Q: The target is a DUF982 domain-containing protein from Rhizobium.

Target sequence: MPELSPVPIKEISAQIHGVGGYKTVHTVADLAGILMSNNWPKKAGDPFFQRAIAACLTALEVQGQGEKARKAFVDAARKAGITVLPDDAVRH

Starting nanobody: QVQLQESGGGLVQPGGSLRLSCAASGTDVRSSAMGWYRQAPGKERELVASILSDWYPRYAESVEGRFTISRDNVKNTLYLQMNSLKPEDTAMYYCRDLTKGSWGQGTQVTVSS

Computed backbone of the complex, before any changes:
């Protein structure tokens, strides 16, 4: 049987479907899916996007480090103007 | 259901080349994180190369500059071009869909005189 080993993260919701259009996810695989989606506004030439992609790939490769990938995703979302909830990164 | 089938392994002399293929079904290699792993006898399975979409090919230091990961989105197939092969590259090579966690069955690569 195929092995299904998603890397868990603390729940996060990202506003990628317009006003009020949040998607809630619990795994690094799902974070990577959001980053690669057509709803992500700017990919090429954005170092925050590149770091988020790299962190997600690392987490999937090692089957761990989900919270590092989540943090990099939050940083990229903020740079791209995407609202994330909960906003528990209180490093303003 | 994800199915991954590797092919292209075999016996090759040092300095030779092989291209491994991984035909995928039940997943889209274009939108998935994909990787090649290898396991030599008596050793742990190790990452050789990975790619997320077309943006971030990454390689283990031991294969950097010799191996190239790529994909053919029309054929839904992942590749590993292996050049300048060395005896220490001898291993069972596995394709993996990192996004869904699925593994292929493996293809043997043997590099020997």
């Amino acid at each position: 049987m195929p092995e299904l080993s998603p890397v868990p993260i603390k729940e996060i919701s990202a506003q990628i479907h317009g006003v009020g259009g949040y998607k809630t996810v619990h795994t690094v695989a799902d974070l990577a899916g959001i980053l690669m989606s057509n709803n992500w506004p700017k990919k090429a030439g954005d170092p925050f996007f590149q770091r988020a992609i790299a962190a997600c790939l690392t987490a999937l490769e090692v089957q761990g480090q989900g919270e590092k990938a989540r943090k990099a995703f939050v940083d990229a979302a903020r740079k791209a103007g995407i609202t994330v909830l909960p906003d528990d990164a209180v490093r303003h | 259901q994800v199915q991954l089938q590797e092919s292209g392994g075999g016996l090759v002399q040092p300095g030779g080349s092989l291209r491994l293929s991984c035909a995928a079904s039940g997943t889209d290699v274009r939108s998935s994180a994909m990787g090649w792993y290898r396991q030599a006898p008596g050793k742990e399975r190790e990452l050789v190369a990975s790619i997320l979409s077309d943006w971030y090919p990454r390689y283990a230091e031991s294969v950097e500059g010799r191996f190239t990961i790529s994909r053919d989105n029309v054929k839904n197939t992942l590749y590993l071009q292996m050049n300048s092969l060395k005896p220490e590259d001898t291993a069972m090579y596995y394709c993996r869909d990192l996004t869904k966690g699925s593994w292929g069955q493996g293809t043997q690569v043997t590099v020997s005189s």

A: All the structures and effects on binding described here come from computation, not from experiment.

Q: With residues numbered sequentially along each chain, what does S50R do in the nanobody's CDR2?

A: Predicted affinity falls. The mutation swaps a small hydroxyl side chain for a long, positive one, but neither version settles into a reliable position on the target, so contacts cannot explain the loss. The starting design stays.

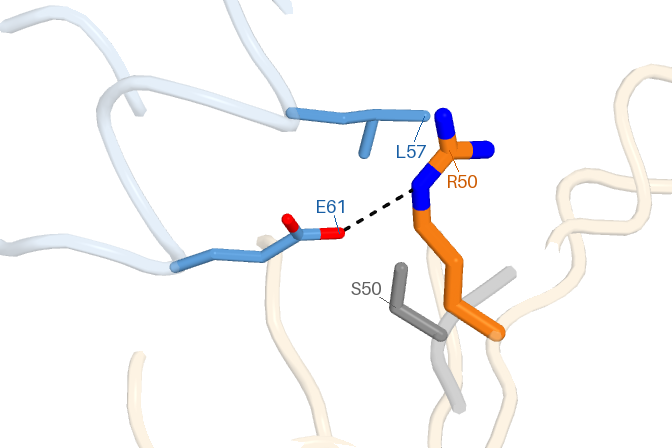
S50R near target L57 and E61, with the old side chain gray, the new one orange and target residues blue. Only one of the repeated predictions is pictured each time, with dashes for its possible hydrogen bonds; some don't hold up in repeat predictions, and the text doesn't count them.

Q: What about L98R, in CDR3?

A: This is a poorer predicted binder than the start. A charge replaces a hydrophobic side chain, though with both complexes uncertain the cause is unclear. L98 is kept.

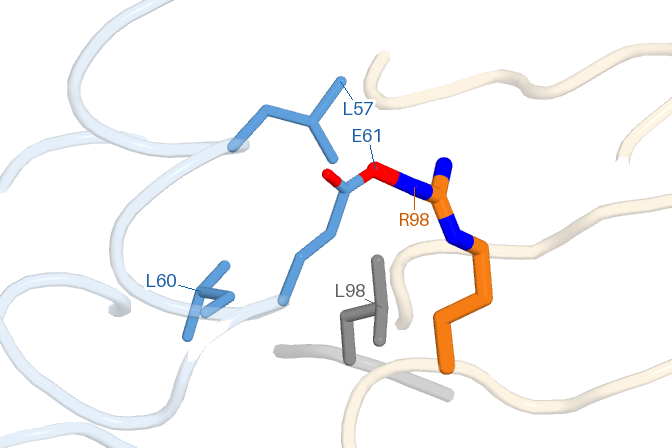
L98R with target L57, L60 and E61.

Q: And T99L, next door?

A: Predicted binding is essentially unchanged. The model now places the nanobody, with L99 against the target's helical A29 and L60. That plausible hydrophobic contact brings no clear gain, so the mutation is not adopted.

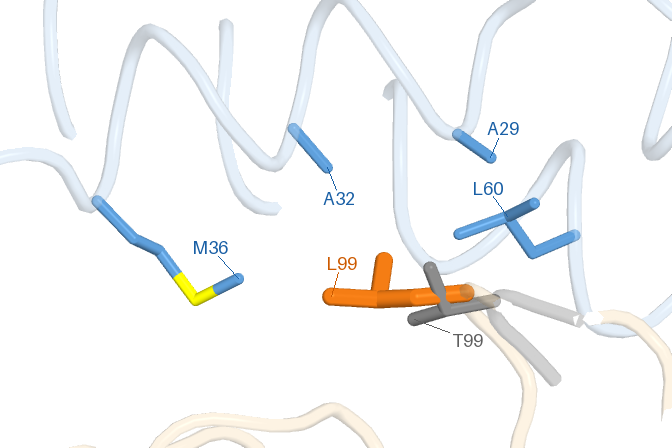
T99L with target A29, A32, M36 and L60.

Q: How does Y56V fare in CDR2?

A: Predicted affinity stays about level. Trading the aromatic ring for a small branched side chain leaves the binding mode unresolved, and Y56 remains.

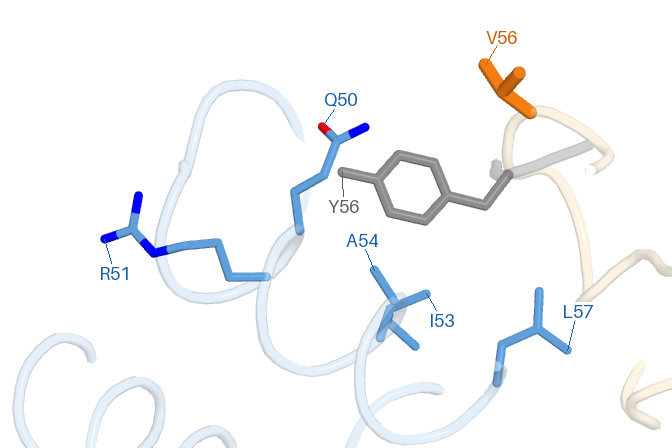
Y56V with target Q50, R51, I53, A54 and L57.

Q: What happens with R58H, also in CDR2?

A: Predicted binding is reduced. Histidine is shorter than arginine and mostly uncharged, but there are no trustworthy contacts to show which difference matters. R58 stays.

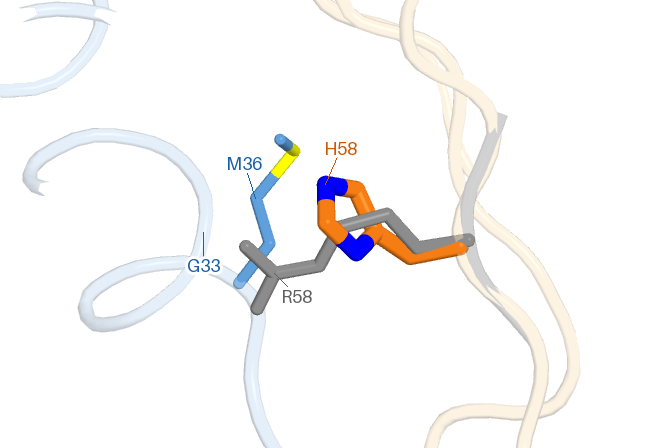
R58H with target G33 and M36, the old binder overlaid on the new pose.

Q: What does S31V do in CDR1?

A: It makes little difference to predicted binding. The nanobody's placement is as uncertain with the hydrophobic valine as with serine, so the start is still the best design so far.

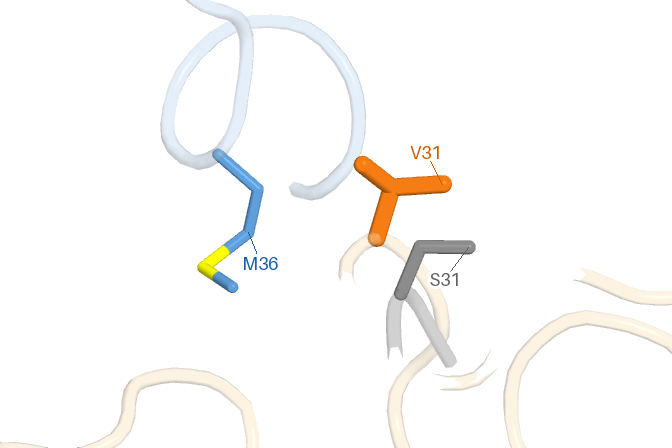
S31V with target M36.

Q: And W55G, in CDR2?

A: Predicted affinity drops. A large aromatic side chain disappears and the loop may become more flexible, but neither model is firm enough to identify a lost contact. W55 is retained.

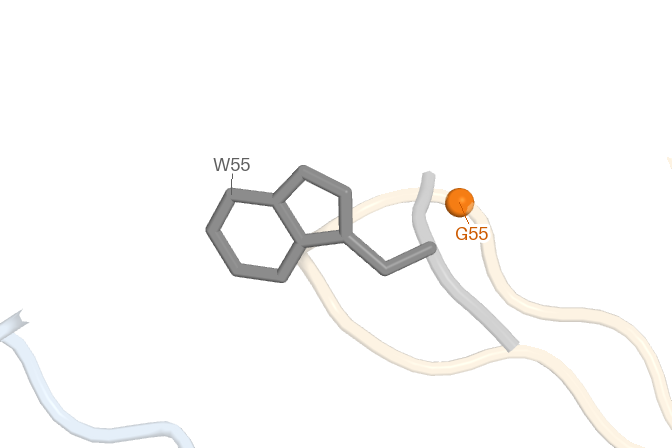
W55G, the old binder overlaid on the new pose, with no target residue close enough to draw.

Q: What comes of G101N, in CDR3?

A: Predicted binding is improved. The nanobody now takes a defined position, with N101 resting against target E3 and the loop residue Q63. An amide plausibly suits these polar neighbors, and replacing glycine may also steady CDR3. G101N becomes the best design so far.

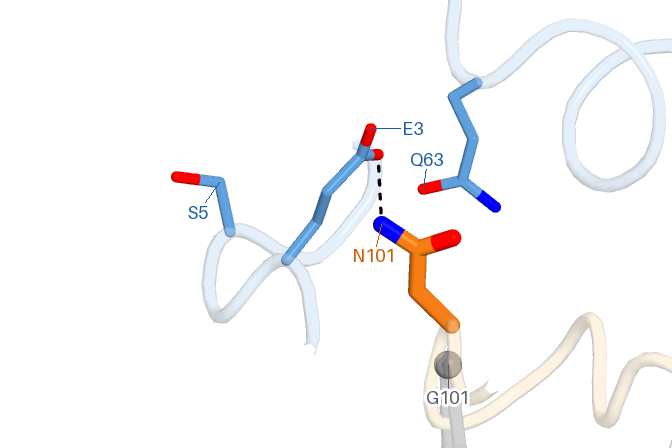
G101N with target E3, S5 and Q63.

Q: What does W55G do on top of G101N?

A: Predicted affinity falls sharply. W55 lies against target K43, whose long side chain can rest on an aromatic ring. With glycine, that contact goes and the whole complex becomes uncertain. The mutation is rejected.

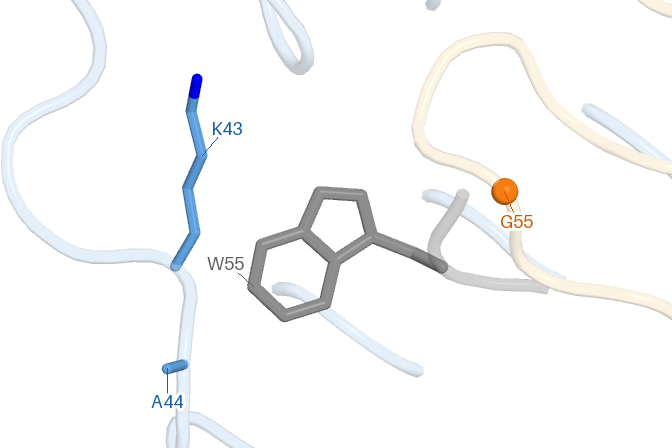
W55G with target K43 and A44, the variant overlaid on the earlier pose.

Q: How about T99N in the G101N design?

A: It is a far better predicted binder. T99 only grazes target A29 and L60, whereas N99 sits against A29. So modest a change hardly explains the size of the gain; asparagine may favor a useful CDR3 shape. G101N/T99N is now the best design so far.

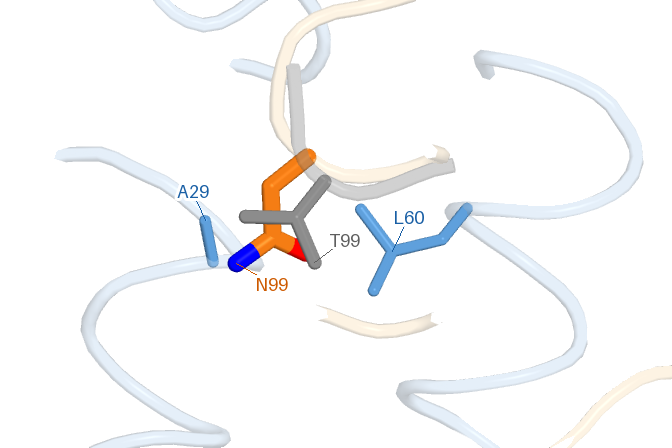
T99N with target A29 and L60.

Q: What follows from R96L, in CDR3?

A: Predicted binding is greatly reduced. R96 makes only light contact with target E61 and Q63, yet with leucine the nanobody has no dependable placement. A long, positive side chain probably suits this acidic, polar patch better than a hydrophobic one. R96 stays.

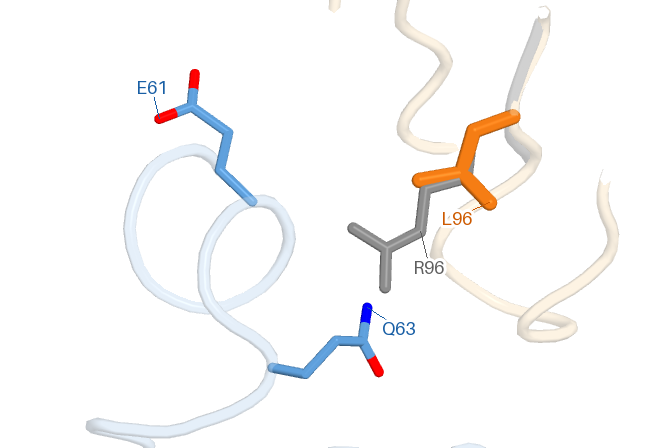
R96L with target E61 and Q63, the variant overlaid on the earlier pose.

Q: And W55G in the G101N/T99N design?

A: Predicted affinity falls steeply. Here W55 merely brushes target K43, too little to account for the complex becoming unresolved without it. Tryptophan may also support the shape of CDR2, and it is kept.

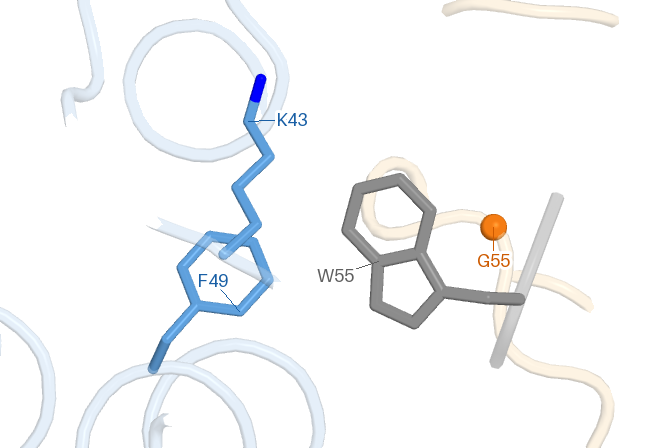
W55G with target K43 and F49, the variant overlaid on the earlier pose.

Q: What does R58E do?

A: It gives a much poorer predicted binder. R58 lies along target L57, hydrogen bonds to T58 and forms a salt bridge with E61, all on one helix. Glutamate would bring a negative charge toward E61, and the model no longer finds a convincing complex. The earlier loss with histidine also fits a need for arginine's reach and charge. R58 remains.

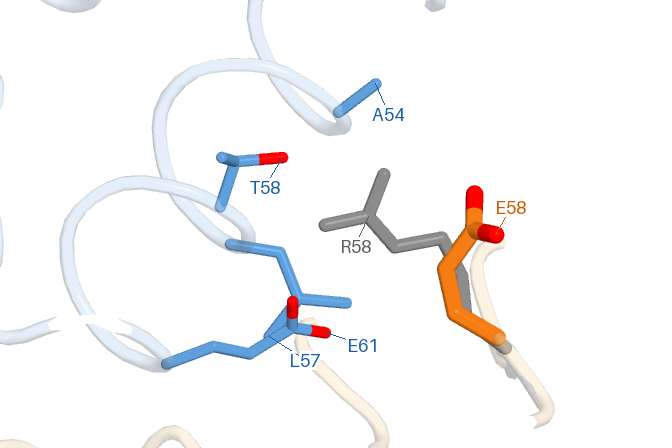
R58E with target A54, L57, T58 and E61, the variant overlaid on the earlier pose.

Q: How does N99V turn out?

A: Predicted binding is reduced by a wide margin. Valine still touches target A29, but over in CDR2 the nanobody's S53 loses contact with target M36, suggesting a shift in the fit. Valine and threonine both branch close to the backbone, which may suit this loop poorly. Leucine, which lacks that branch, gave no gain in the starting design, so asparagine's amide may matter too. N99 is kept.

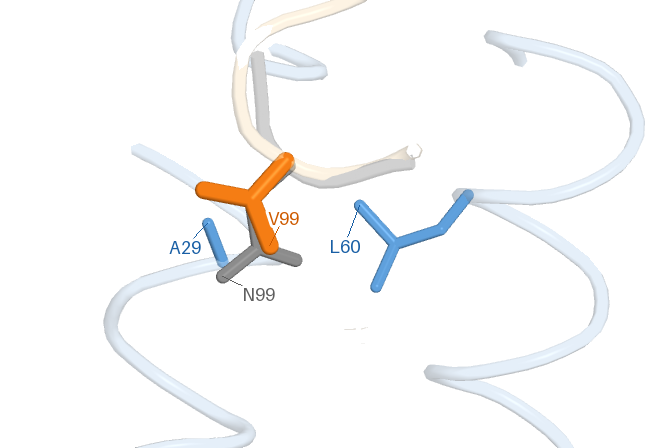
N99V with target A29 and L60.

Q: What is the effect of Y56K?

A: Predicted affinity rises. Y56 lies against target I53, A54 and L57, while K56 has no lasting contact with the target. The nanobody's L52 also loses touch with target L57, but W55 gains contacts with target Q50 and I53. Removing the tyrosine may let the tryptophan settle onto that helix. Valine made no difference in the starting design, so any such benefit seems to depend on lysine or on the earlier mutations. G101N/T99N/Y56K becomes the best design so far.

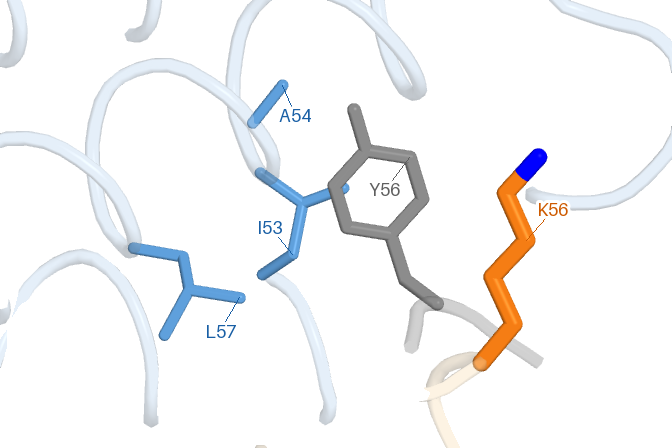
Y56K with target I53, A54 and L57.

Q: And R30S, in CDR1?

A: Predicted binding holds about steady. Neither arginine nor serine makes a consistent contact with the target, which fits a position outside the interface. The mutation is not carried forward.

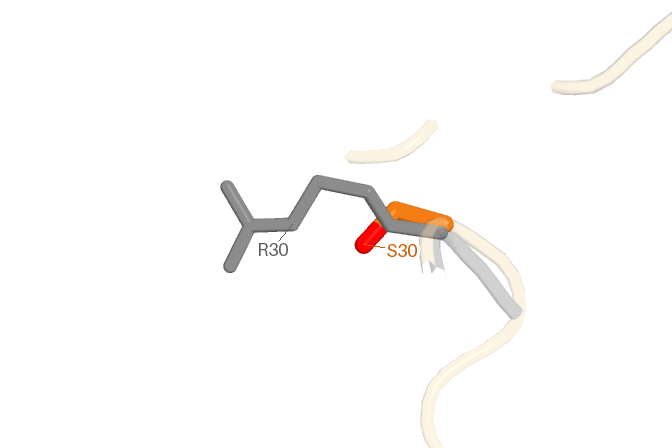
R30S, with no target residue close enough to draw.

Q: What does L52F do in CDR2?

A: The result is a better predicted binder. L52 touches target A32 and I53; F52 keeps these and also reaches M36 and L57, while the nanobody's W55 gains contact with L57. The larger, flat ring appears to fill the hydrophobic surface between the target's helices more completely. L52F is adopted.

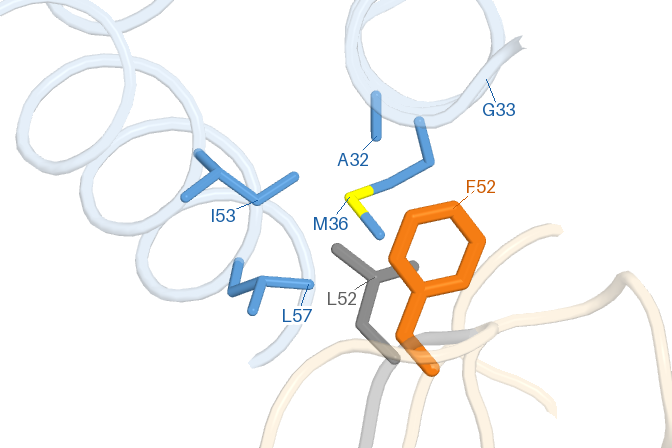
L52F with target A32, G33, M36, I53 and L57.

Q: Which design is best overall?

A: The one carrying L52F/Y56K/T99N/G101N. It is a far better predicted binder than the start, and its interface is modelled with confidence.

Final sequence: QVQLQESGGGLVQPGGSLRLSCAASGTDVRSSAMGWYRQAPGKERELVASIFSDWKPRYAESVEGRFTISRDNVKNTLYLQMNSLKPEDTAMYYCRDLNKNSWGQGTQVTVSS

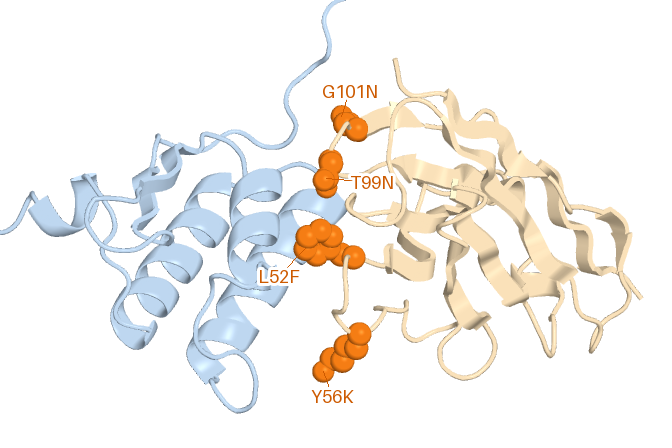
The final complex, with the target pale blue, the binder pale orange and side chains that differ from the start as orange spheres.

Q: What does this target want from a binder?

A: The predictions favor aromatic side chains on its hydrophobic helical surface. The nanobody's F52 covers target A32, M36, I53 and L57, while W55 lies against M36, F49, Q50, I53 and L57, and S53 adds contact with M36.

They also favor positive charge and hydrogen bond donors around target E61. The nanobody's R58 forms a salt bridge with it and a hydrogen bond to target T58. S50 hydrogen bonds to E61 too, R96 and framework Y37 bond to its backbone, and framework L47 rests against it.

In CDR3, the preferred residues are leucine at 98, which lies against target L60 and E61 and makes a backbone hydrogen bond to Q63, and asparagines at 99 and 101, beside target A29 and Q63 respectively. At nanobody position 56, lysine is favored over tyrosine despite making no steady contact.

The changes to avoid in the binder, going by the predictions, are glycine at 55, glutamate or histidine at 58, leucine at 96, and a return to threonine or a switch to valine at 99. Arginine at 50 or 98 is also disfavored, though that evidence comes only from the poorly resolved starting design.